# Side-chain replacements in an antibody Fv against a coiled coil protein

The target was a coiled coil domain-containing protein from Rhodobacterales.

Target sequence: MMDKDTYEKKLQAQLDQWQAEIEKLQAQAREATADMQGKYQEQIRELREKRDEMEAQYRKIHAAGADAWQDFKTGADKAWDDMATAMKSAWSRFG

Starting Fv, numbered sequentially along each chain: VH: QVQLQESGPGLVAPSQSLSITCTVSGFSLTDYSVNWVRQPPGKGLEWLGMISLAGITLYNSALKSRLSISKDNSKSQVFLKMNSLHTDDTARYYCARTTILIMDYWGQGTTLTVSS VL: DIVLTQSPASLSASVGETVTITCRASGNIDDRLAWYQQKQGKSPQLLVYYADSLADGVPSRFSGSGSGTQYSLKINSLQPEDFGSYYCQHYDDFPYTFGGGTKLEIK

A model of the two together, with the target as the first chain:
């Protein structure tokens, strides 16, 4: 069974990596043609929204005590899956 | 015990290249991103770039053509290279560990002076 | 690029006073703002993240506030060790930028 500190550290690392990936897509968008820039920005907005939800779940877990944090785990796992799916789709579309 | 320590040449002539090494301990470079920041004498902080835990690099757009960041996870080292130095590049150079984009631990910094 | 404008650029205050430093962003940064303290000749140190969360070990006389484009750092009951420079930084979107700094000096 994963404890709170280990789960929290995995969330921290993955959020940091996902943010770097979003920023890479933003850099690509700046170099894209005018036709493609709108598609990039639409995708980046979606990724940022899902990143924001994941950050909110992280903050709930970080603030929770060792006995209470599991109440938030299901929401964090769902936000994780949503973000992972969206990131994979973005790279498939624009990678 | 998280520690970062920068090591660089100190004094370099204009048009030459800079190479600074950040040696880290107390954490793994496979778990954290590292950012580079500089501070000219008497001036504020300027973000230079970063390398993510998986190796994605991002650079300050004004300096991108001259910067290269790399790392060796097994040696716990991050490298900053900057080409075509100007006297305006005189500054203290810092590396910092990043968690969720926040620089929670900084090295002591190393001073670079660019002078003929 | 998001530009952060800090004010004031410098501030003189006495021990025991309460001071407030502001940071205005050129666009919404959605509370993704950190404050750093840099004492003379030292590296910056994290004080506040997410606009209002204190970093571990930071005295409770420090507090952050704000939202959207307007942010503040408040230092209650100023102590001798609080003199130095303060920088805000956003981390909402690439590139990450710092404010110009506020130098806090003893009066």
């Amino acid at each position: 069974m994963m404890d709170k500190d280990t789960y929290e550290k995995k969330l921290q690392a993955q959020l940091d990596q996902w943010q770097a990936e979003i920023e890479k897509l933003q850099a690509q968008a700046r170099e894209a043609t005018a036709d493609m820039q709108g598609k990039y920005q639409e995708q980046i907005r979606e990724l940022r929204e899902k990143r924001d939800e994941m950050e909110a779940q992280y903050r709930k877990i970080h603030a929770a005590g060792a006995d209470a944090w599991q109440d938030f785990k299901t929401g964090a796992d769902k936000a994780w899956d949503d973000m992972a799916t969206a990131m994979k789709s973005a790279w498939s579309r624009f990678g | 015990q998280v520690q970062l320590q920068e090591s660089g040449p100190g004094l370099v002539a204009p048009s030459q290249s800079l190479s600074i090494t950040c040696t880290v301990s107390g954490f793994s470079l496979t778990d954290y991103s590292v950012n580079w920041v500089r501070q000219p004498p008497g001036k504020g902080l300027e973000w230079l770039g970063m390398i993510s835990l998986a190796g994605i690099t991002l650079y300050n757009s004004a300096l991108k053509s001259r910067l290269s960041i790399s790392k060796d996870n097994s040696k716990s080292q991050v490298f900053l290279k900057m080409n075509s130095l100007h006297t305006d590049d005189t500054a203290r150079y810092y590396c910092a560990r990043t968690t969720i984009l926040i620089m929670d631990y900084w090295g002591q910094g190393t001073t670079l002076t660019v002078s003929s | 690029d998001i530009v952060l404008t800090q004010s004031p650029a410098s501030l003189s205050a006495s021990v025991g006073e309460t001071v407030t430093i502001t940071c205005r962003a050129s666009g919404n940064i959605d509370d993704r703002l950190a404050w750093y303290q840099q004492k003379q000749g030292k590296s910056p140190q994290l004080l506040v993240y997410y606009a209002d969360s204190l970093a571990d070990g930071v005295p409770s006389r420090f507090s952050g506030s704000g939202s959207g484009t307007q942010y503040s750092l408040k230092i209650n009951s100023l102590q001798p060790e609080d003199f130095g420079s303060y920088y805000c930084q956003h981390y909402d979107d690439f590139p990450y930028t710092f404010g110009g700094g506020t130098k806090l000096e003893i009066k």

All structures and effects on binding described here were predicted by computation, and none was measured in a laboratory.

## Heavy Tyr32Leu/Leu58Ile/Leu101Ile

The predicted effect was strongly negative, so the starting design remained the template. In that design, heavy Leu58 lay against target Glu23 and Lys24, heavy Leu101 rested on target Gln19, and heavy Tyr32 had no stable partner. The mutant could not be placed reliably on the target, leaving the cause unclear.

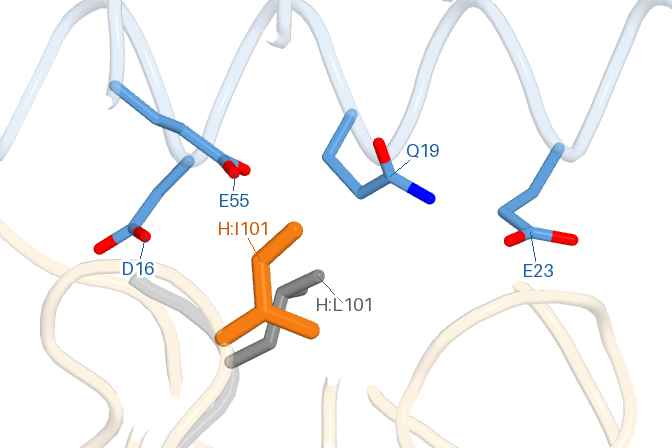
Heavy Leu101Ile is shown near target Asp16, Gln19, Glu23 and Glu55, with the old side chain gray, the new one orange and target residues blue. These views use one predicted model apiece and draw its polar contacts as dashes; the text follows the consensus of the predictions, so the two can differ.

## Light Asp92Asn/Tyr96Arg

This pair had a large positive predicted effect, and the mutant became the template. In CDR-L3, light Tyr96 had only grazed target Gln19 and Glu23, whereas arginine formed a salt bridge with Glu23. Light residue 92 stayed marginal, brushing target Gln19 and Arg51 but no longer Arg48. The new charge pair was the likeliest explanation, although neither replacement was tried alone.

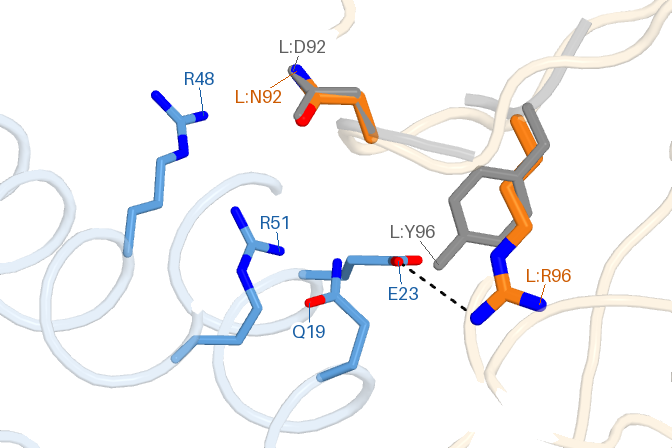
Light Asp92Asn/Tyr96Arg is shown with target Gln19, Glu23, Arg48 and Arg51.

## Light Arg32Trp

The predicted effect was negative, and the template was kept. Light Arg32 in CDR-L1 had formed salt bridges with target Asp52 and Glu55, despite lying near the positive Arg51. Tryptophan lay against these same residues and hydrogen-bonded to Asp52. Hydrogen bonds also appeared from the light Tyr91 backbone to target Gln19 and from light Asn92 to target Arg51. These gains apparently did not repay the lost charge pairing.

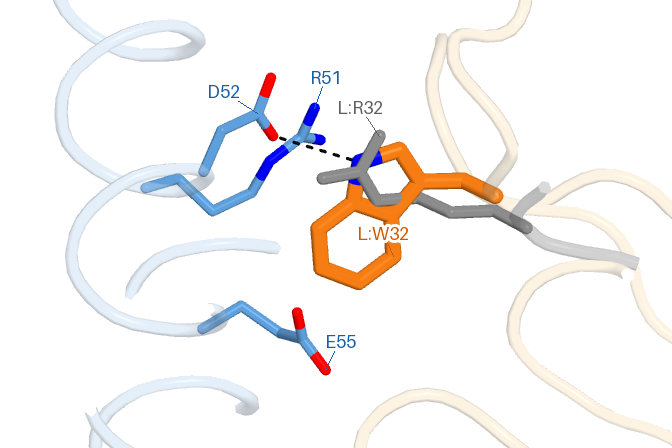
Light Arg32Trp is shown with target Arg51, Asp52 and Glu55.

## Heavy Ile56Val/Leu58Glu/Leu101Arg

Together these gave a positive predicted effect and were carried forward. Heavy Arg101 in CDR-H3 kept leucine's contact with target Gln19, though not its backbone hydrogen bond to Asp16. It added salt bridges to target Asp52 and Glu55 while lying against the like-charged Arg51. In CDR-H2, heavy residue 58 exchanged packing against target Glu23 and Lys24 for a salt bridge with Arg30. Heavy Val56 touched target Glu23 and Lys24, where isoleucine had touched Ala20, Glu21 and Lys24.

The Fv also shifted, losing hydrogen bonds to target Gln17 and gaining one from heavy Thr99 to target Asp16. Better charge matching plausibly helped, but the contributions could not be separated.

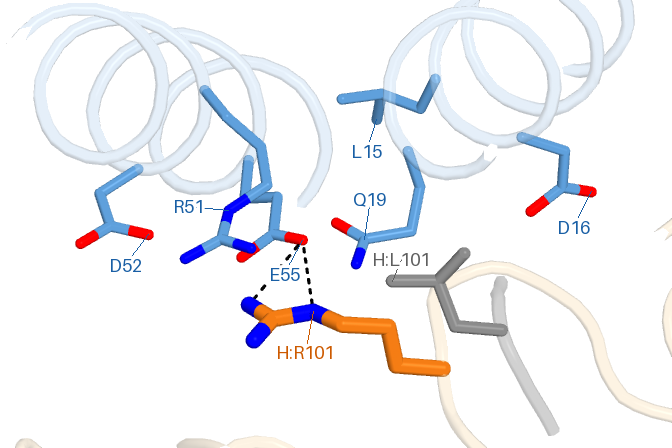
Heavy Leu101Arg is shown with target Leu15, Asp16, Gln19, Arg51, Asp52 and Glu55.

## Light Tyr50His

Histidine had a positive predicted effect and entered the template. The CDR-L2 tyrosine had rested on target Glu55 and Arg59, with a backbone hydrogen bond to the latter. The smaller, polar histidine ring engaged only Arg59, through packing and a hydrogen bond.

Light Tyr49 also settled against target Arg59, and heavy Tyr32 gained packing and a hydrogen bond with target Gln12. Meanwhile, heavy Thr99 lost its hydrogen bonds to target Gln12 and Asp16, and light Asp52 lost its salt bridge to target Arg59. The benefit may therefore have involved this wider rearrangement.

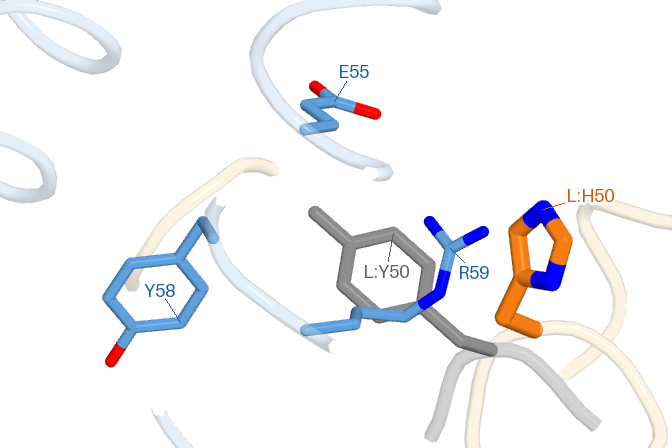
Light Tyr50His is shown with target Glu55, Tyr58 and Arg59.

## Heavy Arg101Gln and light Arg32Phe/Asp56His

A strongly negative predicted effect ruled this mutant out. In the template, both arginines paired with target Asp52 and Glu55, and light Asp56 hydrogen-bonded to target His62. No dependable arrangement emerged for the mutant. Removing both positive partners of the acidic patch was a plausible cause.

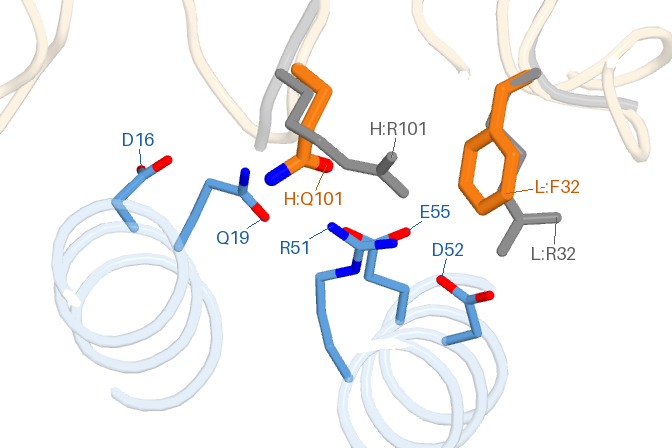
Heavy Arg101Gln and light Arg32Phe are overlaid on the template's pose, with target Asp16, Gln19, Arg51, Asp52 and Glu55.

## Light Tyr49Arg

The predicted effect was neutral, and tyrosine stayed. This framework residue had leaned on target Arg59, whereas arginine found no lasting contact. That packing therefore seemed dispensable.

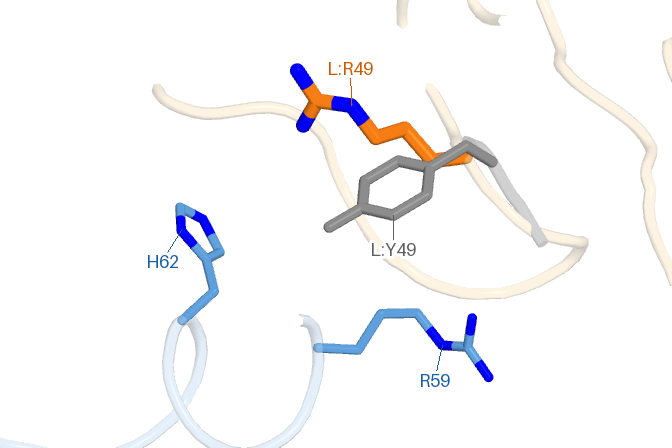
Light Tyr49Arg is shown with target Arg59 and His62.

## Heavy Thr57Gln and light Asp56Tyr

Here the predicted effect was negative, and neither replacement was kept. Heavy residue 57 only skimmed target Arg30 in either form. Light Asp56 had hydrogen-bonded to target His62, but the bulkier tyrosine made no stable contact. Loss of that bond was the more likely cause, although it was not tested separately.

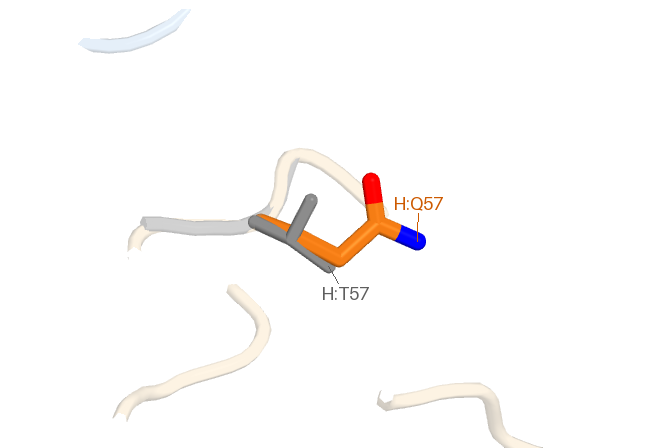
Heavy Thr57Gln is shown with no target residue close enough to be drawn.

## Heavy Ser52Asp

This single replacement had a large negative predicted effect and was dropped. Heavy Ser52 in CDR-H2 had made only glancing contact with target Ala20 and Glu23, yet the mutant had no trustworthy placement. A carboxylate here may have been repelled by Glu23 or lacked room.

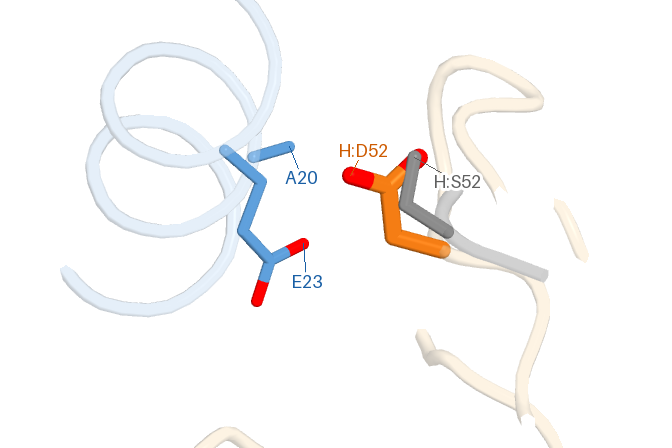
Heavy Ser52Asp is overlaid on the template's pose, with target Ala20 and Glu23.

## Heavy Glu58Gln and light His50Tyr

The template was retained, as the predicted effect was strongly negative. Uncharged heavy Gln58 lost the salt bridge to target Arg30 and scarcely reached it. Light Tyr50 still lay against target Arg59 but lacked histidine's hydrogen bond. That arginine gained bonds to light Asp52 and Ser53 and lost contact with light Tyr49. Tyrosine had already fared worse than histidine here, and losing the Arg30 bridge probably added to the cost.

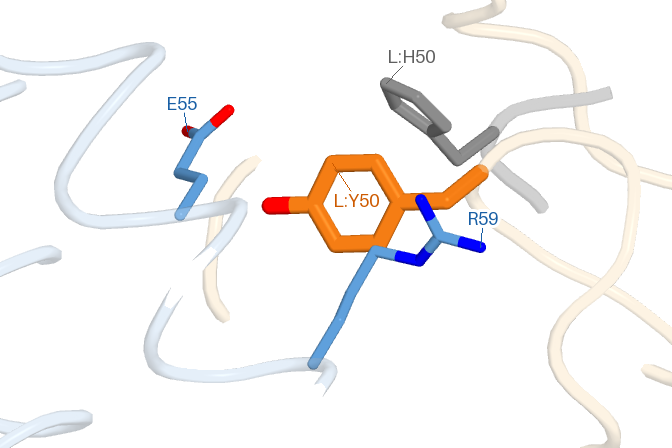
Light His50Tyr is shown with target Glu55 and Arg59.

## Light Asp30Gly

Predicted binding was essentially unchanged, and the replacement was not adopted. Light Asp30 in CDR-L1 had sat near the like-charged target Asp52, while glycine made no stable contact. Any relief may have been offset by light Arg32 now lying near target Arg59, or the original repulsion may have been weak.

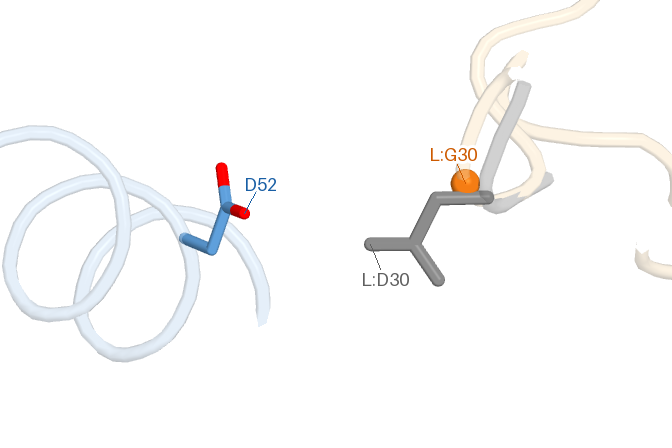
Light Asp30Gly is shown with target Asp52.

## Heavy Ala54Gln and light Tyr49Gln

With a neutral predicted effect, this pair left the template unchanged. Heavy Gln54 packed against target Ala20, which alanine had only brushed. Light residue 49 lost contact with target Arg59, as did heavy Leu53 with target Asp16. These changes were presumably minor or cancelled out.

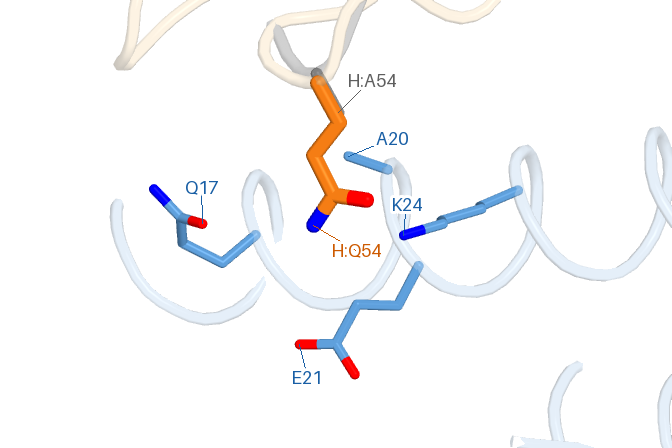
Heavy Ala54Gln is shown with target Gln17, Ala20, Glu21 and Lys24.

## Light Asp93Lys

Reversing this charge had a strongly negative predicted effect, so aspartate stayed. Light Asp93 in CDR-L3 had formed a salt bridge with target Arg48, whereas lysine, which that arginine would tend to repel, found no partner. Packing was also lost between heavy Tyr32 and target Gln12, heavy Leu53 and target Gln17, and light Tyr49 and target Arg59. The bridge may thus have helped seat the whole Fv.

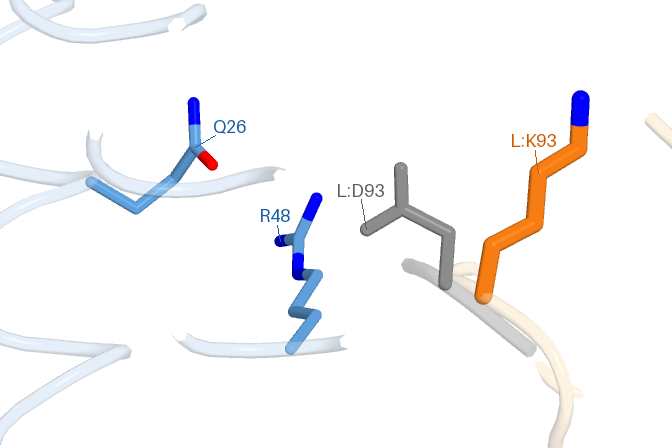
Light Asp93Lys is shown with target Gln26 and Arg48.

## Heavy Leu53Ile/Thr57Gln

The predicted effect was negligible, and the mutant was set aside. Heavy Ile53 covered target Asp16, Gln17 and Ala20 as the similarly hydrophobic leucine had, and heavy residue 57 remained at the fringe of target Arg30. A new hydrogen bond from the heavy Thr30 backbone to target Gln17 brought no evident advantage.

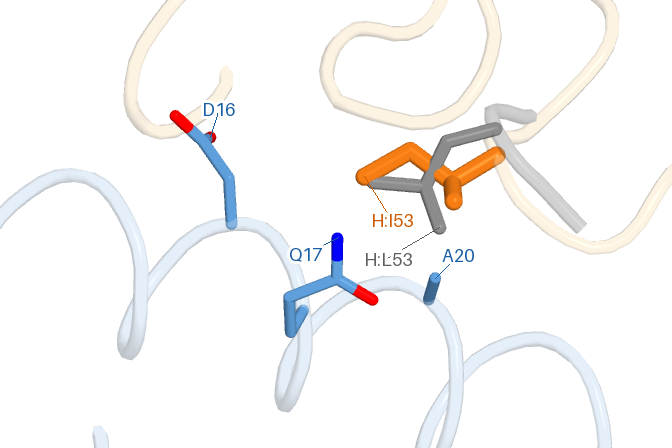
Heavy Leu53Ile is shown with target Asp16, Gln17 and Ala20.

## Heavy Ile100Met/Arg101Leu and light Arg32Trp

This combination was strongly negative in its predicted effect and was discarded. Heavy Ile100 had nestled among target Gln12, Leu15, Glu55 and Tyr58, with a backbone hydrogen bond to Asp16. The mutant's position on the target was uncertain. Once again both arginines facing target Asp52 and Glu55 were gone, which could explain the result, though methionine may have contributed.

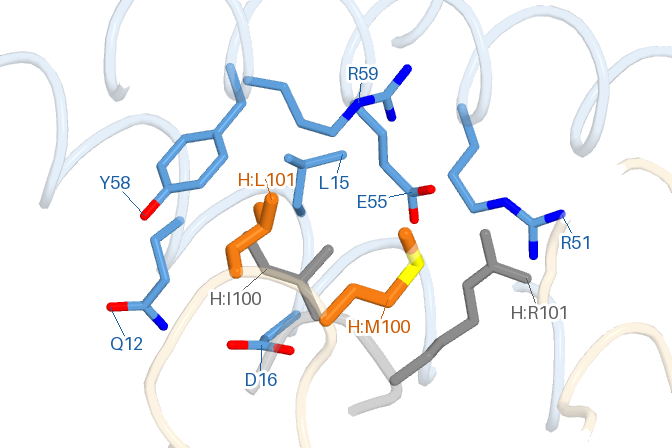
Heavy Ile100Met/Arg101Leu is overlaid on the template's pose, with target Gln12, Leu15, Asp16, Arg51, Glu55, Tyr58 and Arg59.

## Heavy Asp31Asn/Arg101Asn and light Ser53Arg

The predicted effect was large and negative, and the template stood. Heavy Asp31 had only grazed target Asp16 and Gln17, as light Ser53 had target Arg59. No reliable complex was obtained for the mutant. Short, neutral heavy Asn101 could not have kept the salt bridges to target Asp52 and Glu55, and light Arg53 may have repelled target Arg59.

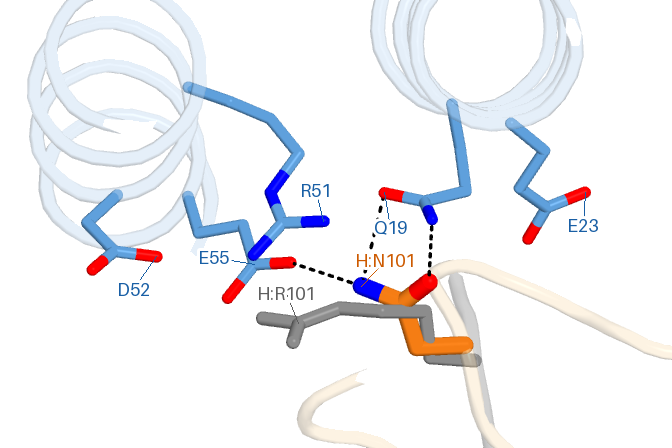
Heavy Arg101Asn is shown with target Gln19, Glu23, Arg51, Asp52 and Glu55.

## Heavy Ile56Val/Leu58Glu/Leu101Arg and light Tyr50His/Asp92Asn/Tyr96Arg

The best design overall carried these six replacements, whose combined predicted effect relative to the start was strongly positive.

Final Fv: VH: QVQLQESGPGLVAPSQSLSITCTVSGFSLTDYSVNWVRQPPGKGLEWLGMISLAGVTEYNSALKSRLSISKDNSKSQVFLKMNSLHTDDTARYYCARTTIRIMDYWGQGTTLTVSS VL: DIVLTQSPASLSASVGETVTITCRASGNIDDRLAWYQQKQGKSPQLLVYHADSLADGVPSRFSGSGSGTQYSLKINSLQPEDFGSYYCQHYNDFPRTFGGGTKLEIK

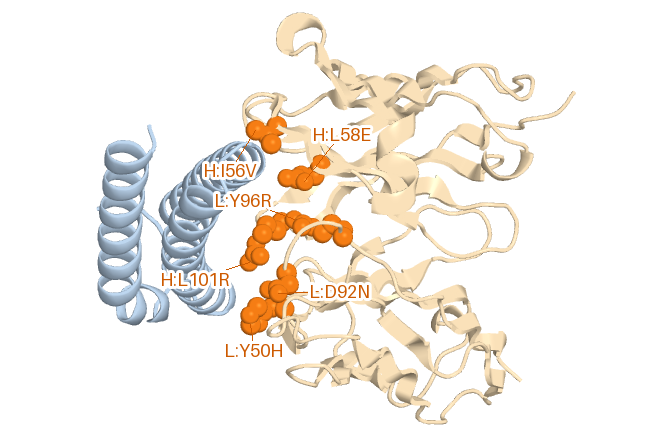
The final complex is shown with the target pale blue, the binder pale orange and side chains that differ from the start as orange spheres.

## What the target wanted from a binder

The predictions favored matching the charges along the target's helices. They placed arginines at heavy 101 and light 32 against target Asp52 and Glu55, and another at light 96 against target Glu23. Acidic side chains at heavy 58 and light 93 met target Arg30 and Arg48, respectively. Of these positions, only light 32 and 93 were tested singly.

Light His50 was preferred to tyrosine beside target Arg59, and light Asp56 probably helped at target His62. Heavy Ile100 and Leu53 supplied hydrophobic packing, with isoleucine apparently tolerated at heavy 53. Light 30 and 49 accepted changes without predicted gain.

The predictions disfavored neutralizing or reversing the paired charges, even in exchange for aromatic packing, and placing an acidic side chain at heavy 52 beside target Glu23.